Client: The target is a DUF2285 domain-containing protein from Sphingomonadaceae.

Target sequence: MPCTVFEVRRLAPEASVATRYDQQHFVTYARLLSAERAGADWREAASSILLCDVDRDPDGSRQCWESHLARAHWVVGA

Starting nanobody, numbered sequentially: QVQLVETGGGLVQPGGSLRLSCTASGFIFSQNLMTWYRQAPGKQRELVAVILTSTGIANYTDSVRGRFTISRDNTKNMVYLQMNSLKPEDTAVYYCNVVRNTSWGQGTQVTVSS

The two are predicted to dock like this:
Amino acid sequence: MPCTVFEVRRLAPEASVATRYDQQHFVTYARLLSAERAGADWREAASSILLCDVDRDPDGSRQCWESHLARAHWVVGA
Amino acid sequence: QVQLVETGGGLVQPGGSLRLSCTASGFIFSQNLMTWYRQAPGKQRELVAVILTSTGIANYTDSVRGRFTISRDNTKNMVYLQMNSLKPEDTAVYYCNVVRNTSWGQGTQVTVSS
Repeated sequence: MPCTVFEVRRLAPEASVATRYDQQHFVTYARLLSAERAGADWREAASSILLCDVDRDPDGSRQCWESHLARAHWVVGA
Repeated sequence: QVQLVETGGGLVQPGGSLRLSCTASGFIFSQNLMTWYRQAPGKQRELVAVILTSTGIANYTDSVRGRFTISRDNTKNMVYLQMNSLKPEDTAVYYCNVVRNTSWGQGTQVTVSS
């Protein structure tokens, strides 16, 4: 089950500038960064924020979470 | 240490407008995602709007899109929330924050009642 049910792609962009996809997902990125700082488990973040079906596709969900979290960090210049 | 001070709340009639201000310090303001949240009595705090301060590009949750505008001033380390077409359901304490920060300011009360 891919993470794209609600406009979330499996992989976030890797462009050197903020893309339209990024702009459309600034709320998602803010939620991911807040969850990470609060110590949330990646499975909880992937399922509740990215709406991944972690049980059905754990590898895809992990990949989706890793790419979007990395993108969120890049967006804020971390 | 992150410090966030919210001002500008008040009592307003439905359909009215308010502009909230947030003074921020203790972090690199101009390269961050700044946020507004709100919390109505008995409810969980919910995200309302986000702005990337480096570009000024913003996004909103559906409940406020088209009515609220988040903006910033990087020279003053300030974030604003312009709230138009206010509804009773917008009644809440409003908080600004920066992503990753887990502490909250006192917030500013917005009350929309006829």

Consultant: Every structure and binding outcome here is computed rather than measured.

Client: The first round pairs Leu52Val in the binder's CDR2 with Arg100Ser in CDR3. Leu52 rests against target Phe26 and Val75, while Arg100 lies along Arg37 and hydrogen-bonds to His73. What is the consequence?

Consultant: Greatly reduced predicted binding, with no reliable pose. Shortening both side chains may remove too much support at once.

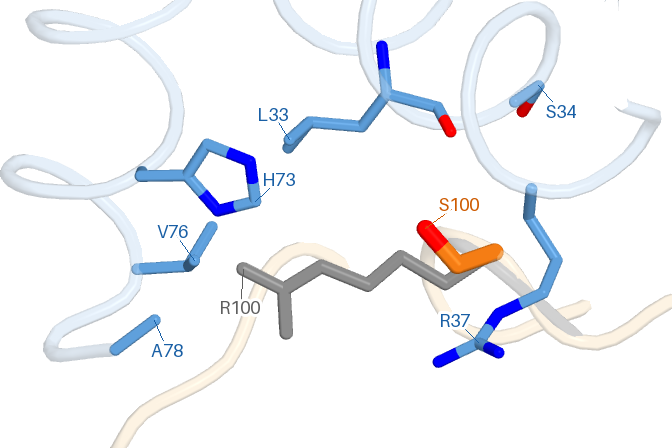
Arg100Ser overlaid on the earlier pose near target Arg37 and His73, with the old side chain gray, the new orange and the target blue. Dashes in these pictures mark polar contacts in a single prediction; the text follows the consensus of the predictions, so the two can differ.

Client: Back on the starting design, take Gln31Pro, Ile57Leu and Arg100Ser. Gln31 in CDR1 grazes target Val76, and Ile57 in CDR2 contacts Gln23 and Phe26. Does binding go down?

Consultant: No, it is predicted to rise, making this the incumbent. Pro31 brushes target Val75 through Gly77, Leu57 keeps the old contacts, and Ser100 touches Arg37 and hydrogen-bonds to the target's Leu33 backbone. Proline may stiffen CDR1, but credit cannot be divided.

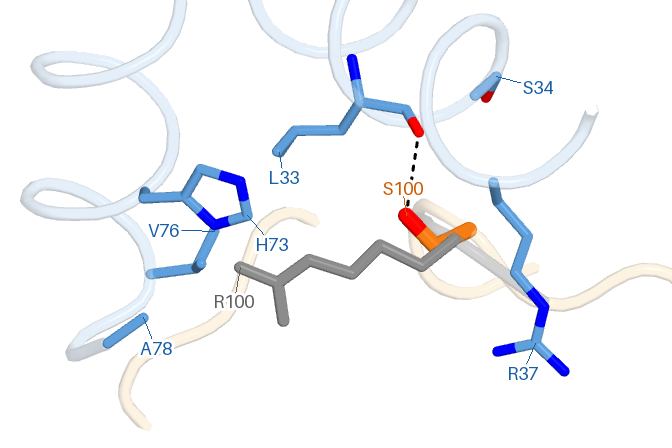
Arg100Ser near target Leu33, Arg37 and His73.

Client: The binder's own Leu33, in CDR1, sits against target Phe26, Val75 and Val76. Could Leu33Ile tighten the hold?

Consultant: No, the modelled hold is far looser, and docking becomes uncertain. Isoleucine is just as hydrophobic, but branching beside the backbone probably fits this patch poorly.

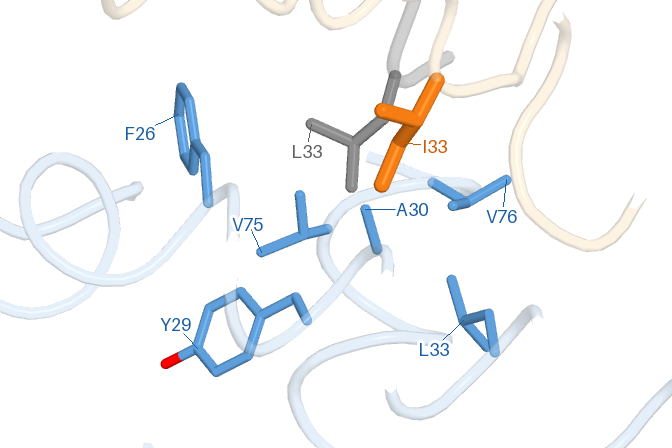
Leu33Ile beside target Phe26, Val75 and Val76.

Client: Binder Leu57 contacts target Gln23 and Phe26. Rate Leu57Gln: helps, hurts or neutral?

Consultant: About neutral in the prediction, so leucine stays. Glutamine keeps both contacts and adds a hydrogen bond to Gln23, which may only repay the cost of shedding water.

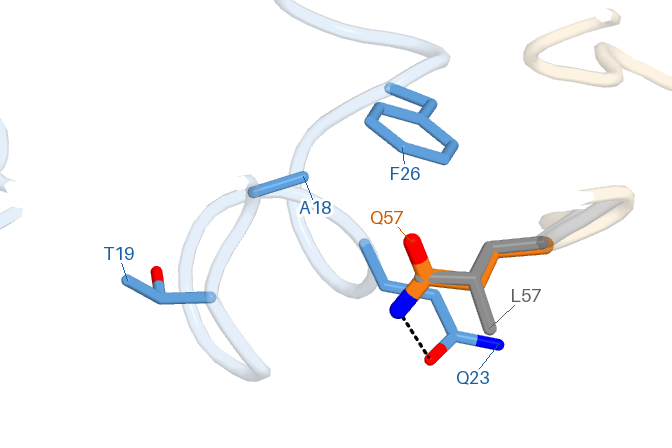
Leu57Gln beside target Gln23 and Phe26.

Client: Binder Leu52 still leans on target Phe26 and Val75. Summarise the effect of Leu52Arg.

Consultant: Enhanced predicted binding, and a new incumbent. Arginine preserves both contacts and hydrogen-bonds to the backbone of target Val75 and Ala78. Its hydrocarbon stem apparently substitutes for leucine while its tip reaches polar atoms beyond, though some neighboring contacts are traded.

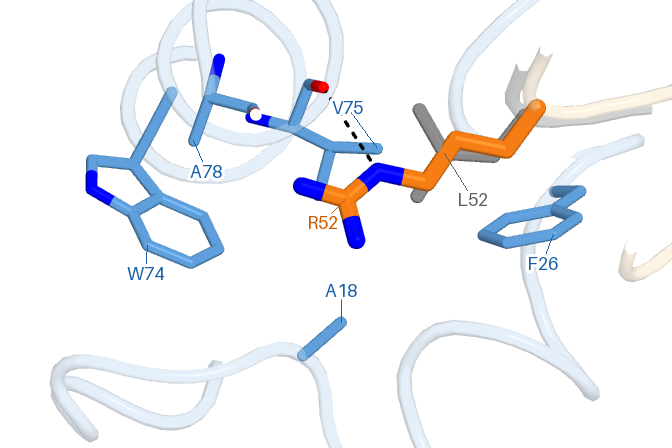
Leu52Arg with target Phe26, Val75 and Ala78.

Client: Binder Pro31 now meets target Gly77 and Ala78, and Ser100 just skims Leu33 and Arg37. After Pro31Asn with Ser100Gly, does binding fall?

Consultant: Yes, the computed drop is large, leaving no dependable pose. Losing proline and adding glycine could each make a binding loop too flexible.

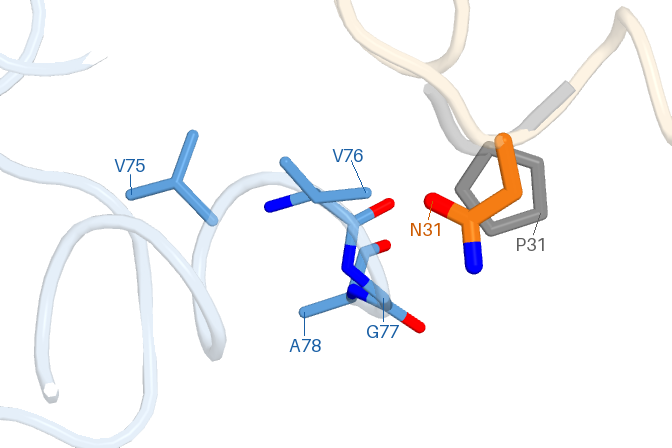
Pro31Asn overlaid on the earlier pose near target Gly77 and Ala78.

Client: In CDR1, Ile28 has no lasting target contact, and Leu33 touches target Val75 and Val76. Could Ile28Thr with Leu33Met give a tighter hold?

Consultant: Yes, a tighter hold is predicted, and both carry forward. Met33 contacts target Phe26 and Val76, Thr28 still has no steady partner, and binder Ser54 gains a hydrogen bond to the Ala78 backbone. Flexible, unbranched methionine plausibly settles better here, although its effect is not isolated.

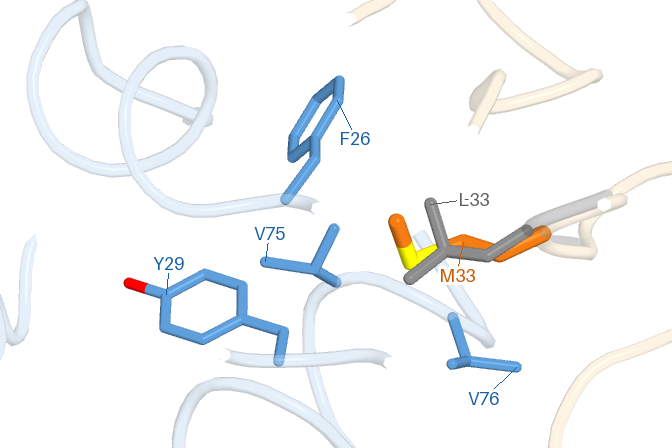
Leu33Met with target Phe26, Val75 and Val76.

Client: Rate Met33Ile with Val50Phe. Met33 touches target Phe26 and Val76, while Val50 in CDR2 covers Phe26 and Val27.

Consultant: The pair hurts badly in the model, which finds no convincing placement. Isoleucine already fared poorly at 33, and a ring at 50 may crowd the target's helix.

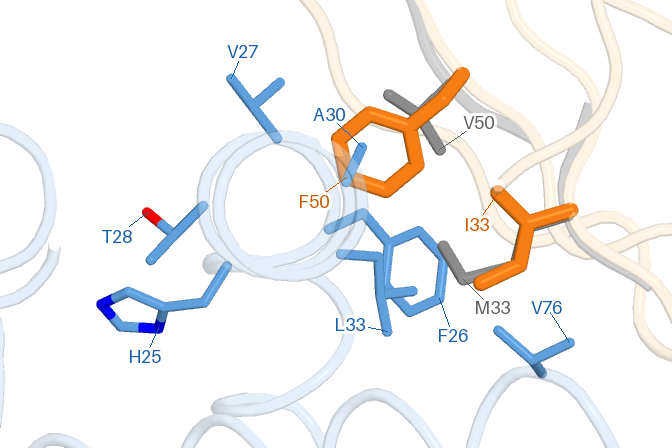
Met33Ile and Val50Phe overlaid on the earlier pose near target Phe26, Val27 and Val76.

Client: Asn59 in CDR2 hydrogen-bonds to the backbone of target Gln23 and Gln24 and touches Phe26. What follows from Asn59Lys?

Consultant: Sharply reduced predicted binding, without a trustworthy pose. A short amide can both donate and accept hydrogen bonds. Lysine is longer and only donates, so it probably cannot reproduce that fit.

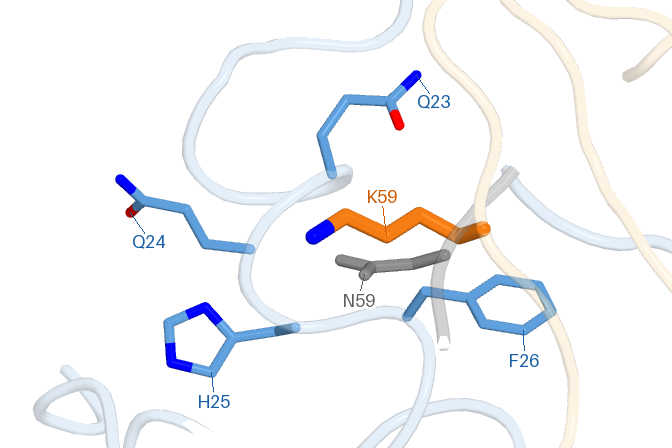
Asn59Lys near target Gln23, Gln24 and Phe26.

Client: Ser54, also in CDR2, hydrogen-bonds to the target's Ala78 backbone. Does Ser54Leu lower binding?

Consultant: Yes, steeply in the prediction, and no clear pose emerges. Leucine has no hydroxyl and adds hydrophobic bulk, which likely suits the target's polar chain end poorly.

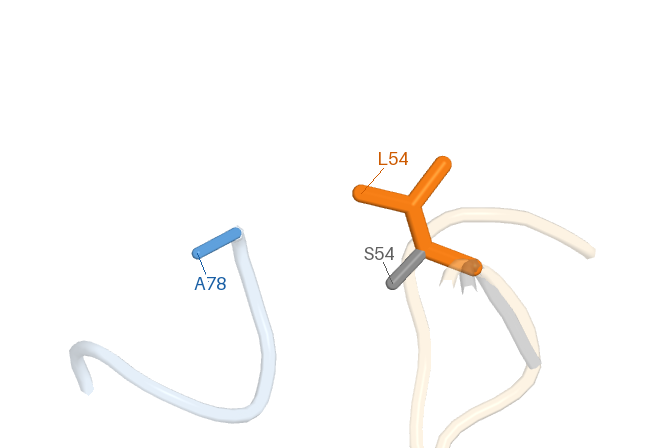
Ser54Leu overlaid on the earlier pose near target Ala78.

Client: Binder Thr35 grazes target Ala30, and Ala58 bonds through its own backbone to Gln23. Could Thr35Ser with Ala58Gln strengthen the grip?

Consultant: No, the expected grip is much looser. Gln58 keeps the backbone bond, Ser35 makes no steady contact, and Met33 loses target Val76. These small shifts do not explain so large a decline.

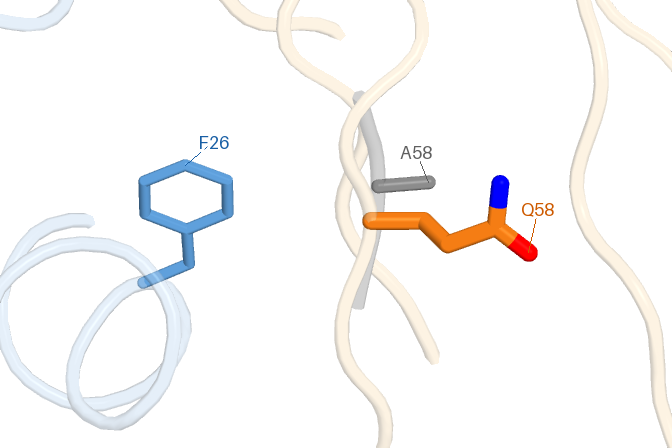
Ala58Gln with target Phe26.

Client: Binder Arg52 contacts target Phe26 and Ala78 and bonds to the Val75 and Ala78 backbone, while Ser100 only brushes Leu33 and Arg37. How do you rate Arg52Val with Ser100Arg?

Consultant: It helps, by prediction, and becomes the incumbent. Val52 keeps only Phe26, but Arg100 hydrogen-bonds to His73 and, through its backbone, to Arg37. Met33 moves from Phe26 and Val76 to target Ala30. Valine at 52 fared badly alongside Ser100, so perhaps one of these positions needs a longer side chain, though other residues also differ now.

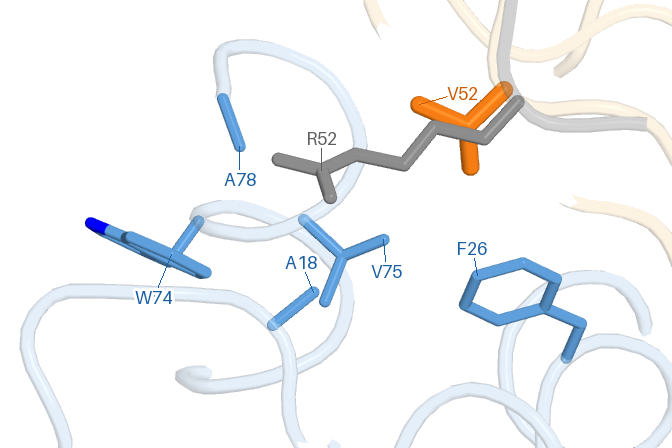
Arg52Val with target Phe26, Val75 and Ala78.

Client: Summarise Asn32Phe, Val50Leu and Val99Leu together. Asn32 in CDR1 shares a backbone-to-backbone hydrogen bond with target Val76. Val50 covers Phe26 and Val27, and Val99 in CDR3 meets target Ala30, Leu33 and Val76.

Consultant: Much weaker predicted binding, with no settled pose. All three add bulk and may overfill a close-fitting surface, but none can be singled out.

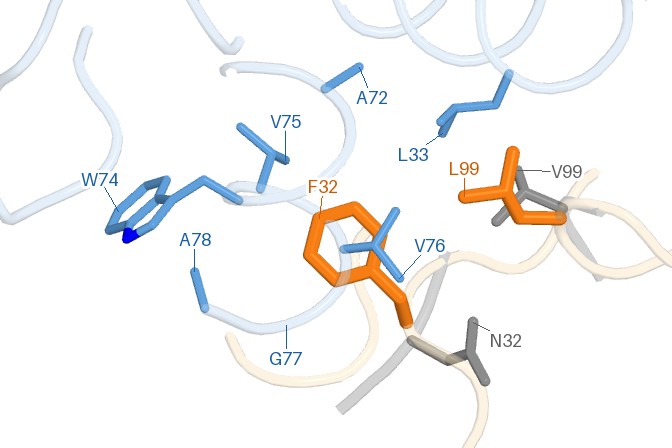
Val99Leu and Asn32Phe overlaid on the earlier pose near target Leu33 and Val76.

Client: Binder Pro31 rests on target Gly77. With Pro31Ser alone, does binding go down?

Consultant: Yes, the modelled loss is large. Serine finds no stable contact, Asn32 and Val99 both lose target Val76, and framework Thr61 leaves Val27. This suggests that proline's ring shapes the loop for its neighbors.

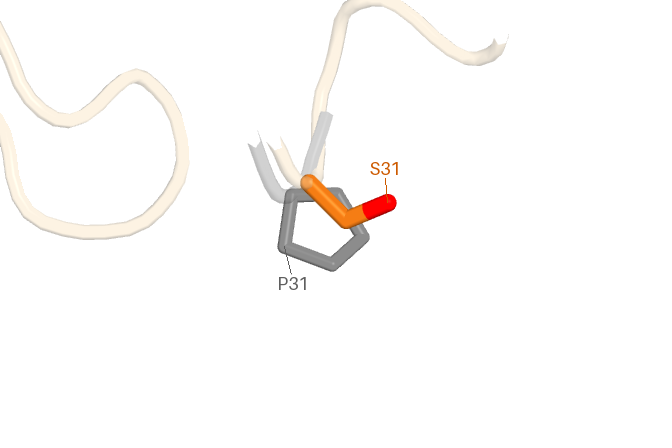
Pro31Ser, with the old binder overlaid on the new pose and no target residue close enough to draw.

Client: With Pro31 on target Gly77 and Asn32 bonded to Val76, could Pro31Asn plus Asn32Asp hold tighter?

Consultant: No, the predicted hold is far looser. Asn31 bonds to the target's Val75 backbone and Met33 regains Phe26 and Val76, but Asp32 has no steady contact and Ser54 loses its Ala78 bond. The gains apparently cannot replace the original loop arrangement.

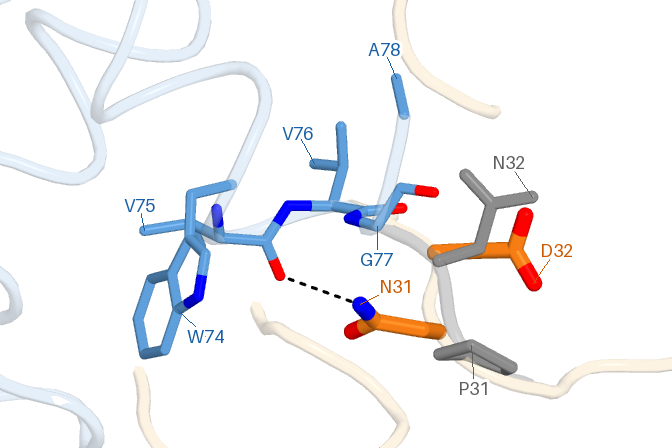
Pro31Asn and Asn32Asp beside target Val75 through Ala78.

Client: Rate Pro31Leu with Val52Leu, where the old residues touch target Gly77 and Phe26 respectively.

Consultant: It hurts considerably in the prediction. Leu52 reaches Phe26 and Val75, but Leu31 merely grazes Val76, and the hydrogen bonds from Asn32 and Ser54 disappear. Since earlier incumbents accommodate Leu52, losing proline is the likelier cause.

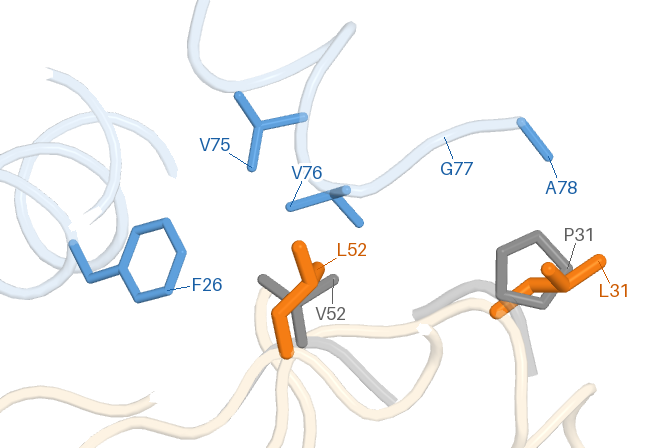
Val52Leu and Pro31Leu with target Phe26, Val75 and Gly77.

Client: What is the consequence of Pro31Leu with Asn32Ser, again changing the residues that meet target Gly77 and Val76?

Consultant: Greatly reduced computed binding, with no credible pose. Serine could in principle keep a backbone bond, so loop shape may be the problem, as with the other proline replacements.

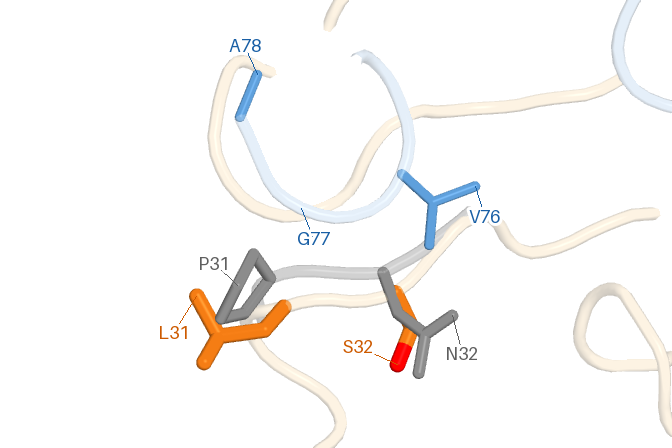
Pro31Leu and Asn32Ser overlaid on the earlier pose near target Val76 and Gly77.

Client: Binder Met33 touches target Ala30, Val52 touches Phe26, and Ala58's backbone bonds to Gln23. After Met33Tyr, Val52Ile and Ala58Phe, does binding drop?

Consultant: Yes, heavily in the model, which cannot place the binder reliably. A rigid ring may not fit where methionine bends, but any of the three could contribute.

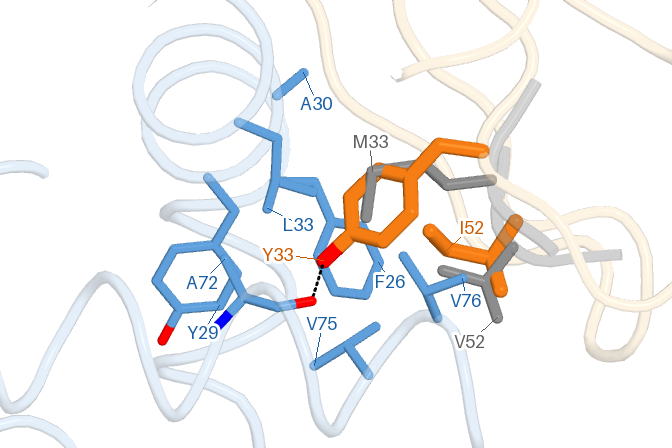
Met33Tyr and Val52Ile near target Phe26, Ala30 and Val76.

Client: Binder Leu57 contacts target Gln23 and Phe26, and Arg100 bonds to His73 and Arg37. Could Leu57Val with Arg100Thr tighten the hold?

Consultant: No, a looser hold is predicted. Val57 keeps both contacts and Thr100 keeps the backbone bond to Arg37, but the His73 bond goes, as does Ala58's bond to Gln23. That fits the idea that Val52 needs a long partner at 100, though Val57 may share responsibility.

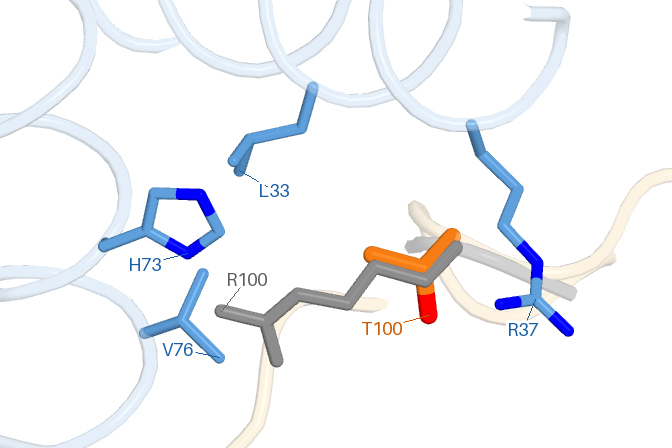
Arg100Thr near target Arg37 and His73.

Client: Which design is best overall?

Consultant: The incumbent from round twelve, with far better predicted binding than the start and a confidently modelled interface. It carries Ile28Thr, Gln31Pro, Leu33Met, Leu52Val and Ile57Leu, with Arg100 restored.

Final sequence: QVQLVETGGGLVQPGGSLRLSCTASGFTFSPNMMTWYRQAPGKQRELVAVIVTSTGLANYTDSVRGRFTISRDNTKNMVYLQMNSLKPEDTAVYYCNVVRNTSWGQGTQVTVSS

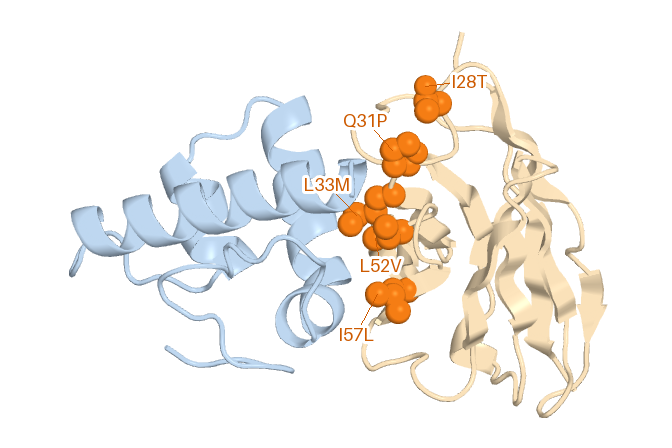
The whole final complex, with the target pale blue, the binder pale orange and side chains that differ from the start as orange spheres.

Client: What does this target want from a binder?

Consultant: The predictions favor modestly sized hydrophobic side chains against its helices. Binder Leu47, Val50, Val52 and Leu57 cover the patch around target Phe26 and Val27, with glutamine tolerated at 57. Flexible Met33 meets target Ala30, and compact Val99 meets Ala30, Leu33 and Val76.

Around that core, they favor short polar residues bonding to the target's backbone: Asn59 at Gln23 and Gln24, and Ser54 at Ala78. Pro31 seems to position Asn32 for its backbone bond to Val76. Arginine is useful at 52, reaching the target's chain end, or at 100, reaching His73.

They disfavor replacing Pro31, isoleucine at 33, leucine at 54 and lysine at 59. Less certainly, since the mutations come in groups, avoid extra bulk at 50 and 99, or short side chains at both 52 and 100.